Engineer: The target is a thioesterase superfamily protein from Betaproteobacteria: MNTSQARIPTLRVRALPSSTNAYGQVQAGWLMGQIDMAGSMVAERLSKGPVTTVAVNAFQFAAPIQVGDTVSLYVDTLRVGQKSLTFKICVLAERLQGEEVLVTEVIVTFVAIDSNGKSRLLSKAD

The starting nanobody is: EVQLVESGGGLVQPGGSLTLSCAASGFTIRIGSTAWYRQAPGKKRELVAGIFIGGEIIYMDSVKGRFTISRDNAKNSVYLQMNSLRAEDTAVYYCARSLPRRRGRPGLEQSWGQGTLVTVSS

A model of the two together, with the target as the first chain:
Amino acid sequence: MNTSQARIPTLRVRALPSSTNAYGQVQAGWLMGQIDMAGSMVAERLSKGPVTTVAVNAFQFAAPIQVGDTVSLYVDTLRVGQKSLTFKICVLAERLQGEEVLVTEVIVTFVAIDSNGKSRLLSKAD
Amino acid sequence: EVQLVESGGGLVQPGGSLTLSCAASGFTIRIGSTAWYRQAPGKKRELVAGIFIGGEIIYMDSVKGRFTISRDNAKNSVYLQMNSLRAEDTAVYYCARSLPRRRGRPGLEQSWGQGTLVTVSS
């Protein structure tokens, strides 16, 4: 129980110039999209169906993302409710020169939904 | 080498209090998140409380108002103050954190302590 575990990221993507704002900074909105995608991929698998994002906690950056970084997102399940799933999503950036830094960690909650977009129990997957 | 060592567990009566400590070595506790998890016999490990980047704190619903998580950067330690303990709080308590791997392949590693047993019984 006290050993480190090697992990494969849920999502790995390169931060490109197309991901930047007019000032050349990698957009927070772009990162939020990656976070939502990574979280929803795991949530869909666990719920065996569609989900929707219902909450994202406030987060602060420990480091910025730079153009050319390889950005890796790791999803940990924190809570499984009757209709909801809460994750911690850790975001790492590997600089072009090889240094790897922790960009941020966020808490995201998804809710399982039916074909009409209404919430459903996780036990009633469609 | 990254190490997390829990201490402070023991036997207490319902309504009692304990303070758990998580001493860290090989990294600075200030950077990143640290969380307490617990695992009761026959149950899955569950998050109890966490301190995240920027100081945001999350508690599971059943411990809100009874447990307090804190961080002492000078002692490189994280604490869990547990008050008004109940029989349902009986479990092995673990501290854990995720850090970027600094040797070998890049990526995130999750490190756990060995755990400290808390037993709440009359």

Analyst: All structures and binding effects here are computed predictions, not measurements.

Engineer: Numbering sequentially along each chain, does F52->L + S98->N in the binder improve complementarity with the target?

Analyst: Yes, predicted binding improves, making this variant the running best. The starting design has no reliable placement on the target. Now L52 in CDR2 rests against target strand residues E105 and I107, while N98 in CDR3 grazes target R7, K88, L102 and E105. The smaller leucine may fit the strand better, but either substitution could be responsible.

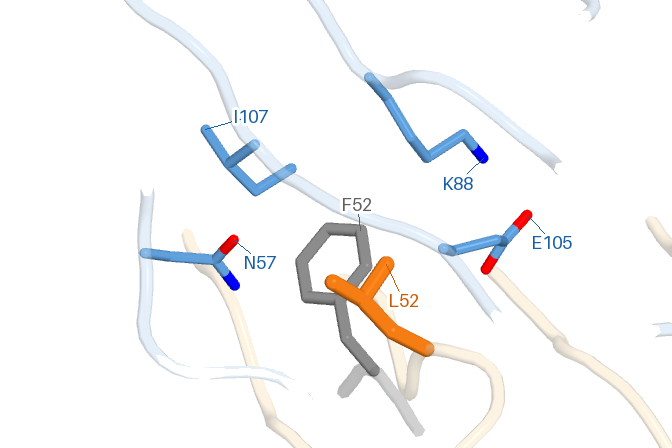
F52->L near target N57, K88, E105 and I107, with the old side chain gray, the new one orange and target residues blue. These views use one predicted model apiece and draw its polar contacts as dashes; the text follows the consensus of the predictions, so the two can differ.

Engineer: What's the verdict on S33->G + G107->N?

Analyst: Unfavourable, with far weaker predicted binding. In the running best, S33 in CDR1 hydrogen-bonds to target E105, and the backbone of G107 in CDR3 to target E100. The variant has no dependable binding mode. Removing the serine hydroxyl or restricting a flexible glycine site could explain that.

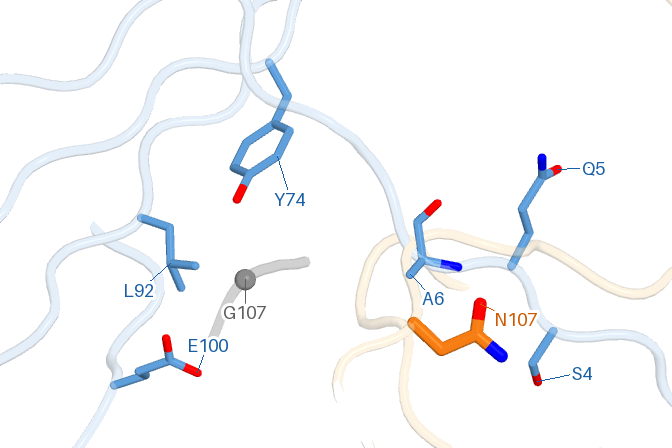
G107->N laid onto the earlier pose, near target Y74, L92 and E100.

Engineer: What's the effect of R101->H on binding?

Analyst: Negative, and strongly so in the prediction. R101 in CDR3 lies against target A6, whereas with histidine the binder cannot be placed with confidence. That modest contact doesn't explain so large a loss.

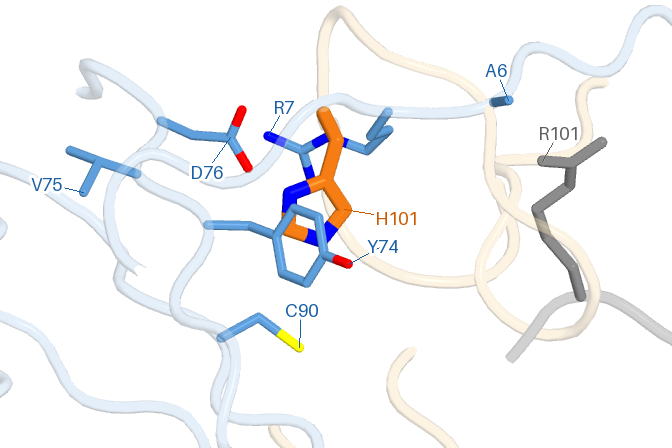
R101->H laid onto the earlier pose, near target A6, R7 and Y74.

Engineer: Does S33->D + E109->R give the target a stronger partner than the running best?

Analyst: No, a weaker one is predicted, with no clear pose. Binder S33 bonds to target E105, and E109 in CDR3 sits against target S4 and Q5. Aspartate might repel target E105, though the charge reversal at binder position 109 may also matter.

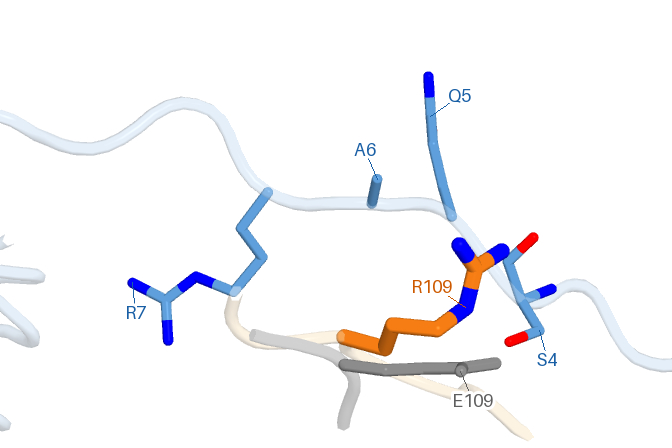
E109->R beside target S4, Q5, A6 and R7.

Engineer: State whether E109->Y is favourable or unfavourable for binding.

Analyst: Favourable in the prediction, so it joins the running best. Packing at this position moves from target S4 and Q5 to Q5 and A6, while binder R101 leaves target A6. An aromatic ring may offer the target's N-terminal loop a better surface than glutamate does.

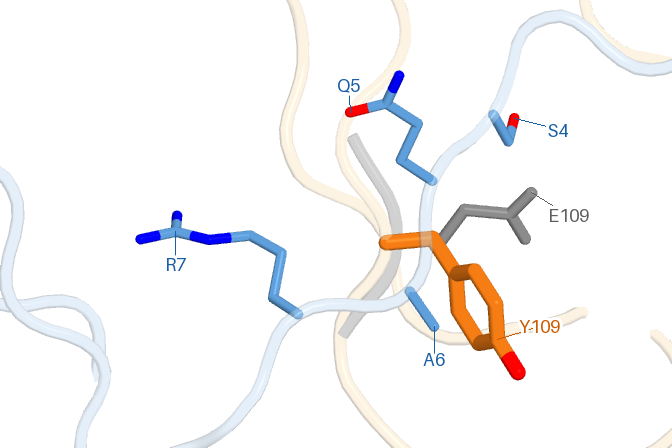
E109->Y beside target S4, Q5, A6 and R7.

Engineer: Say what R101->H + G107->Y does to the interaction.

Analyst: It loosens the modelled interaction. Binder position 101 goes from brushing target E100 to a backbone-to-backbone hydrogen bond with it, but position 107 trades its own backbone bond to that residue for a faint contact. The binder shifts, bringing framework Y37 and L47 onto target D76. Meanwhile binder I53 loses packing against target T104 and E105, and binder N98 loses a hydrogen bond to target R7. The losses apparently outweigh the gains.

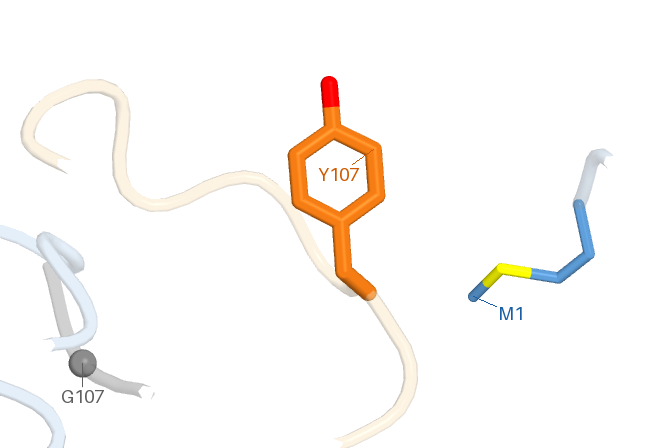
G107->Y near target M1, with the old binder laid onto the new pose.

Engineer: Does G54->A + P100->A improve complementarity at the interface?

Analyst: No, predicted binding worsens sharply, and the placement becomes uncertain. G54 in CDR2 only skims target Q60, whereas P100 in CDR3 nestles against target L92, E100 and L102. Alanine may cover those leucines too poorly, or the CDR2 loop may need glycine.

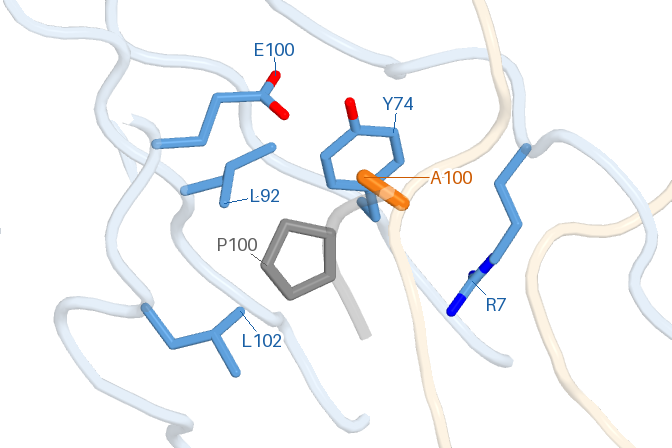
P100->A laid onto the earlier pose, near target L92, E100 and L102.

Engineer: What's the verdict on I53->R + P106->S?

Analyst: Unfavourable, with much weaker binding expected and no settled pose. I53 in CDR2 contacts target L102, T104 and E105, and its backbone bonds to that glutamate. P106 in CDR3 just reaches target E94 and E100. Charged arginine may suit the surface around target L102 poorly, and losing proline may slacken CDR3.

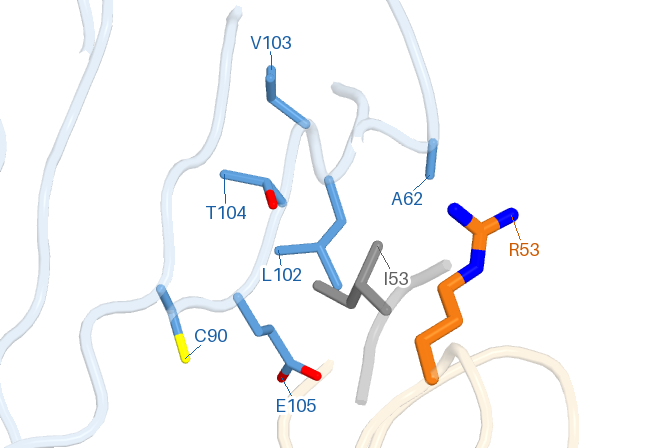
I53->R near target L102, T104 and E105.

Engineer: What's the effect of I58->Q + G107->P?

Analyst: Negative, by a wide predicted margin, and no convincing complex emerges. I58 in CDR2 makes a hydrophobic contact with target I107, which polar glutamine would probably weaken. Proline lacks an amide hydrogen and constrains the backbone, so it could also disrupt the bond from binder G107 to target E100.

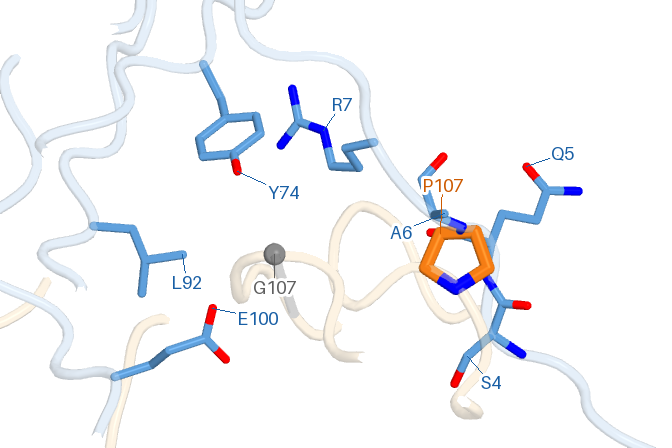
G107->P laid onto the earlier pose, near target R7, Y74, L92 and E100.

Engineer: Would G32->I + Q110->Y give the target a stronger partner?

Analyst: No, a far weaker one is predicted, without a reliable pose. G32 in CDR1 lightly touches target L102. Q110 in CDR3 pairs backbones with target Q5 and leans on target R7. Both substitutions add bulk, so crowding at either site is plausible.

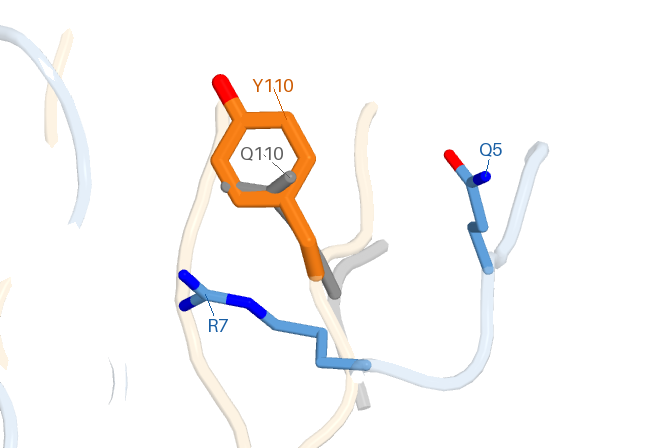
Q110->Y beside target Q5 and R7.

Engineer: Is I53->F favourable or unfavourable?

Analyst: Strongly unfavourable, as modelled. Isoleucine lies along target L102, T104 and E105, while phenylalanine leaves the binder's position unresolved. Both are hydrophobic, which suggests the ring's size or shape is the difficulty in this variant.

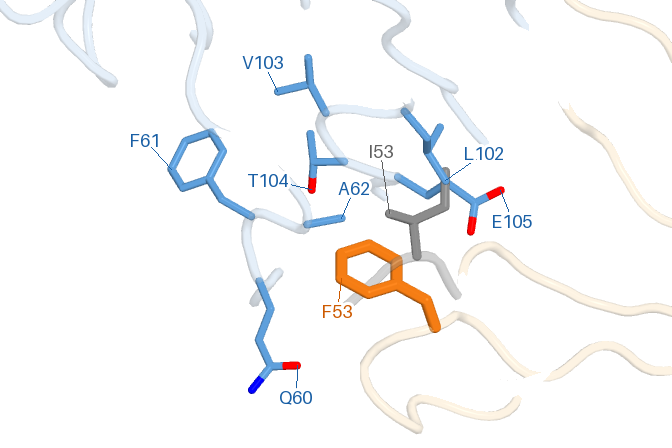
I53->F near target A62, L102, T104 and E105.

Engineer: Say what L52->I + P100->S + R101->V does to the interaction.

Analyst: It greatly loosens the predicted interaction, leaving no trustworthy pose. In the running best, L52 meets target K88, E105 and I107, P100 covers target L92, E100 and L102, and R101 grazes target E100. A small polar serine facing leucines is one possible cause, but the substitutions can't be separated.

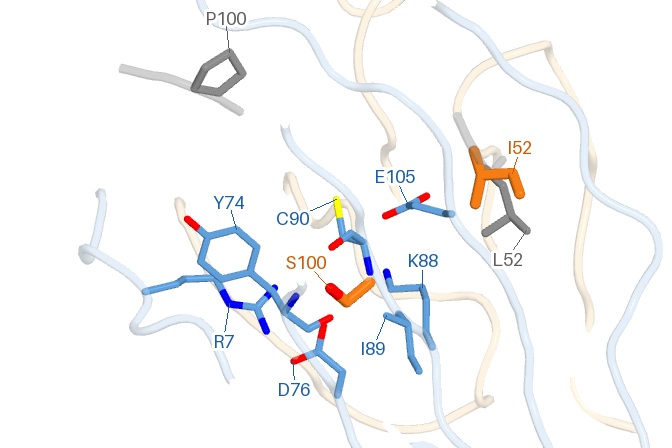
P100->S + L52->I laid onto the earlier pose, near target R7, K88, C90 and E105.

Engineer: Does E56->D + Q110->I improve complementarity?

Analyst: Yes, computed binding improves, and both enter the running best. In CDR2, position 56 exchanges a hydrogen bond to target N57 for glancing contacts with target N57, A58 and Q60. Binder I110 keeps the backbone bond to target Q5 and the packing against target R7. Isoleucine may suit that arginine's aliphatic stem, but the contacts don't clearly explain the gain.

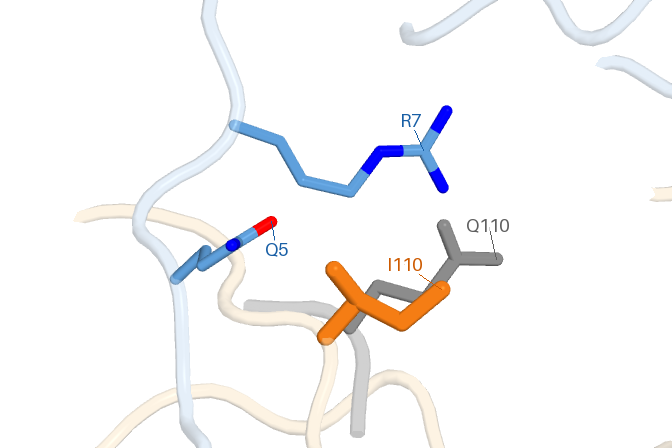
Q110->I beside target Q5 and R7.

Engineer: What's the verdict on R30->S + I53->F + I110->E?

Analyst: Unfavourable, with far weaker predicted binding and no clear placement. R30 in CDR1 has no consistent target contact, whereas binder I53 holds the target strand around E105 and binder I110 holds target Q5 and R7. Disturbing either isoleucine seems the likelier cause, given the earlier loss with I53->F alone.

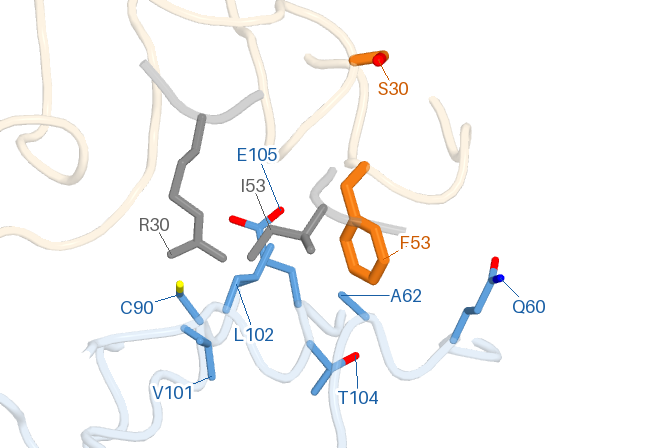
I53->F + R30->S, with target Q60, L102, T104 and E105.

Engineer: What's the effect of I29->V?

Analyst: Neutral. Predicted binding is about the same, so the running best keeps isoleucine. Neither residue at this CDR1 position makes lasting contact with the target, which probably explains the indifference.

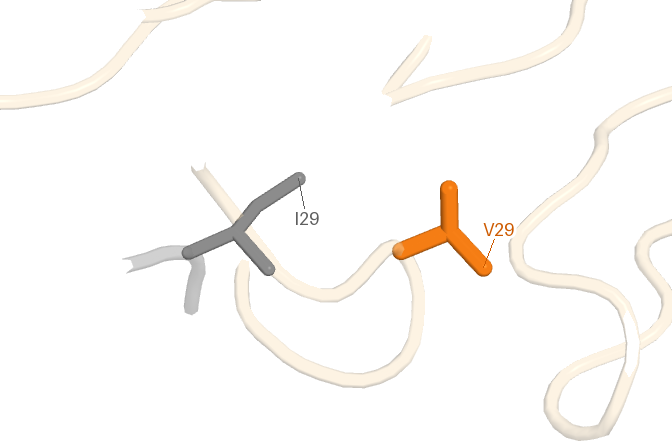
I29->V, with the old binder laid onto the new pose and no target residue close enough to draw.

Engineer: Does I53->F + P100->I + S111->D give the target a stronger partner than the running best?

Analyst: Yes, a stronger one is predicted, and it becomes the running best. Binder F53 keeps target L102 and E105, including the backbone bond, but loses target T104. Binder I100 covers target L92, E100 and L102, as proline did. D111 in CDR3 retains serine's hydrogen bond to target S4 and adds packing there. Elsewhere, binder L52, D56 and I58 gain contact with target F59. Binder L52 leaves target I107, and binder S33 and R101 lose hydrogen bonds to target E105 and S4, respectively.

Since I53->F fares badly in the earlier variants, its effect appears to depend on context. Binder I100 or D111 may help accommodate the ring, but no variant isolates either.

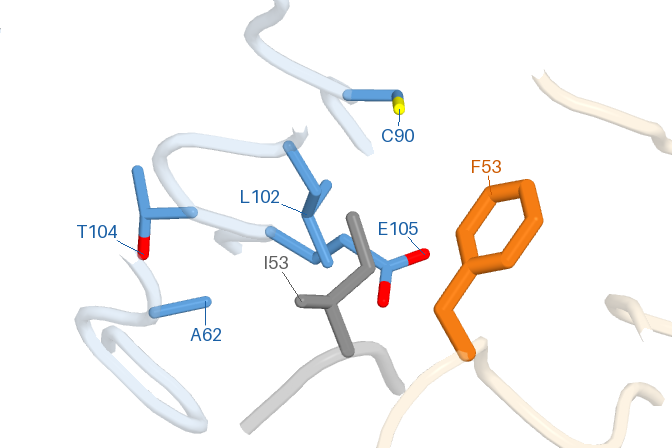
I53->F near target A62, C90, L102, T104 and E105.

Engineer: Which design is best overall?

Analyst: That variant, which is predicted to bind far better than the start. It carries F52->L + I53->F + E56->D + S98->N + P100->I + E109->Y + Q110->I + S111->D.

Its sequence is: EVQLVESGGGLVQPGGSLTLSCAASGFTIRIGSTAWYRQAPGKKRELVAGILFGGDIIYMDSVKGRFTISRDNAKNSVYLQMNSLRAEDTAVYYCARNLIRRRGRPGLYIDWGQGTLVTVSS

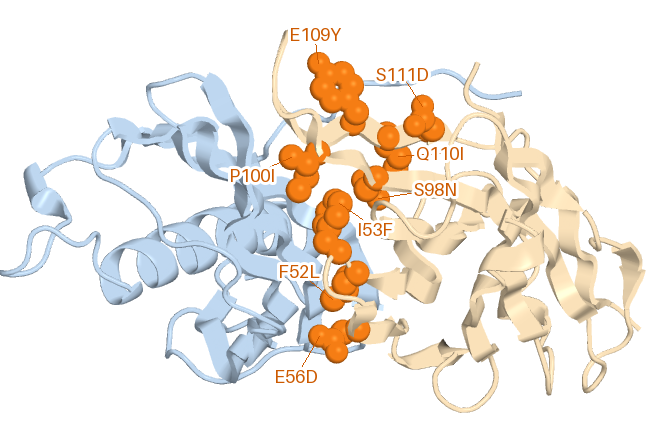
The whole final complex, with the target pale blue, the binder pale orange and side chains that differ from the start as orange spheres.

Engineer: What does this target want from a binder?

Analyst: The predictions favour hydrophobic side chains against its strands and neighbouring F59. Binder L52 meets target F59 and E105, binder F53 meets target L102 and E105, binder I58 meets target F59, L78 and K88, and binder I100 covers target L92 and L102.

They also favour a CDR3 running along the target's N-terminal loop. Binder L108 and I110 pair backbones with target R7 and Q5, with aromatic Y109 between them, while the binder's polar N98 and D111 hydrogen-bond to target R7 and S4. Complementary charges link binder R102 to target E99 and binder D61 to target R79, and framework Y37, L47 and M60 cover the target strand from D76 to L78.

In the binder, the predictions argue against histidine at 101 and against introducing phenylalanine at 53 alone. With less certainty, because the substitutions come in combinations, they also disfavour replacing G107, small residues at 100, arginine at 53 or 109, glutamine at 58, and tyrosine or glutamate at 110.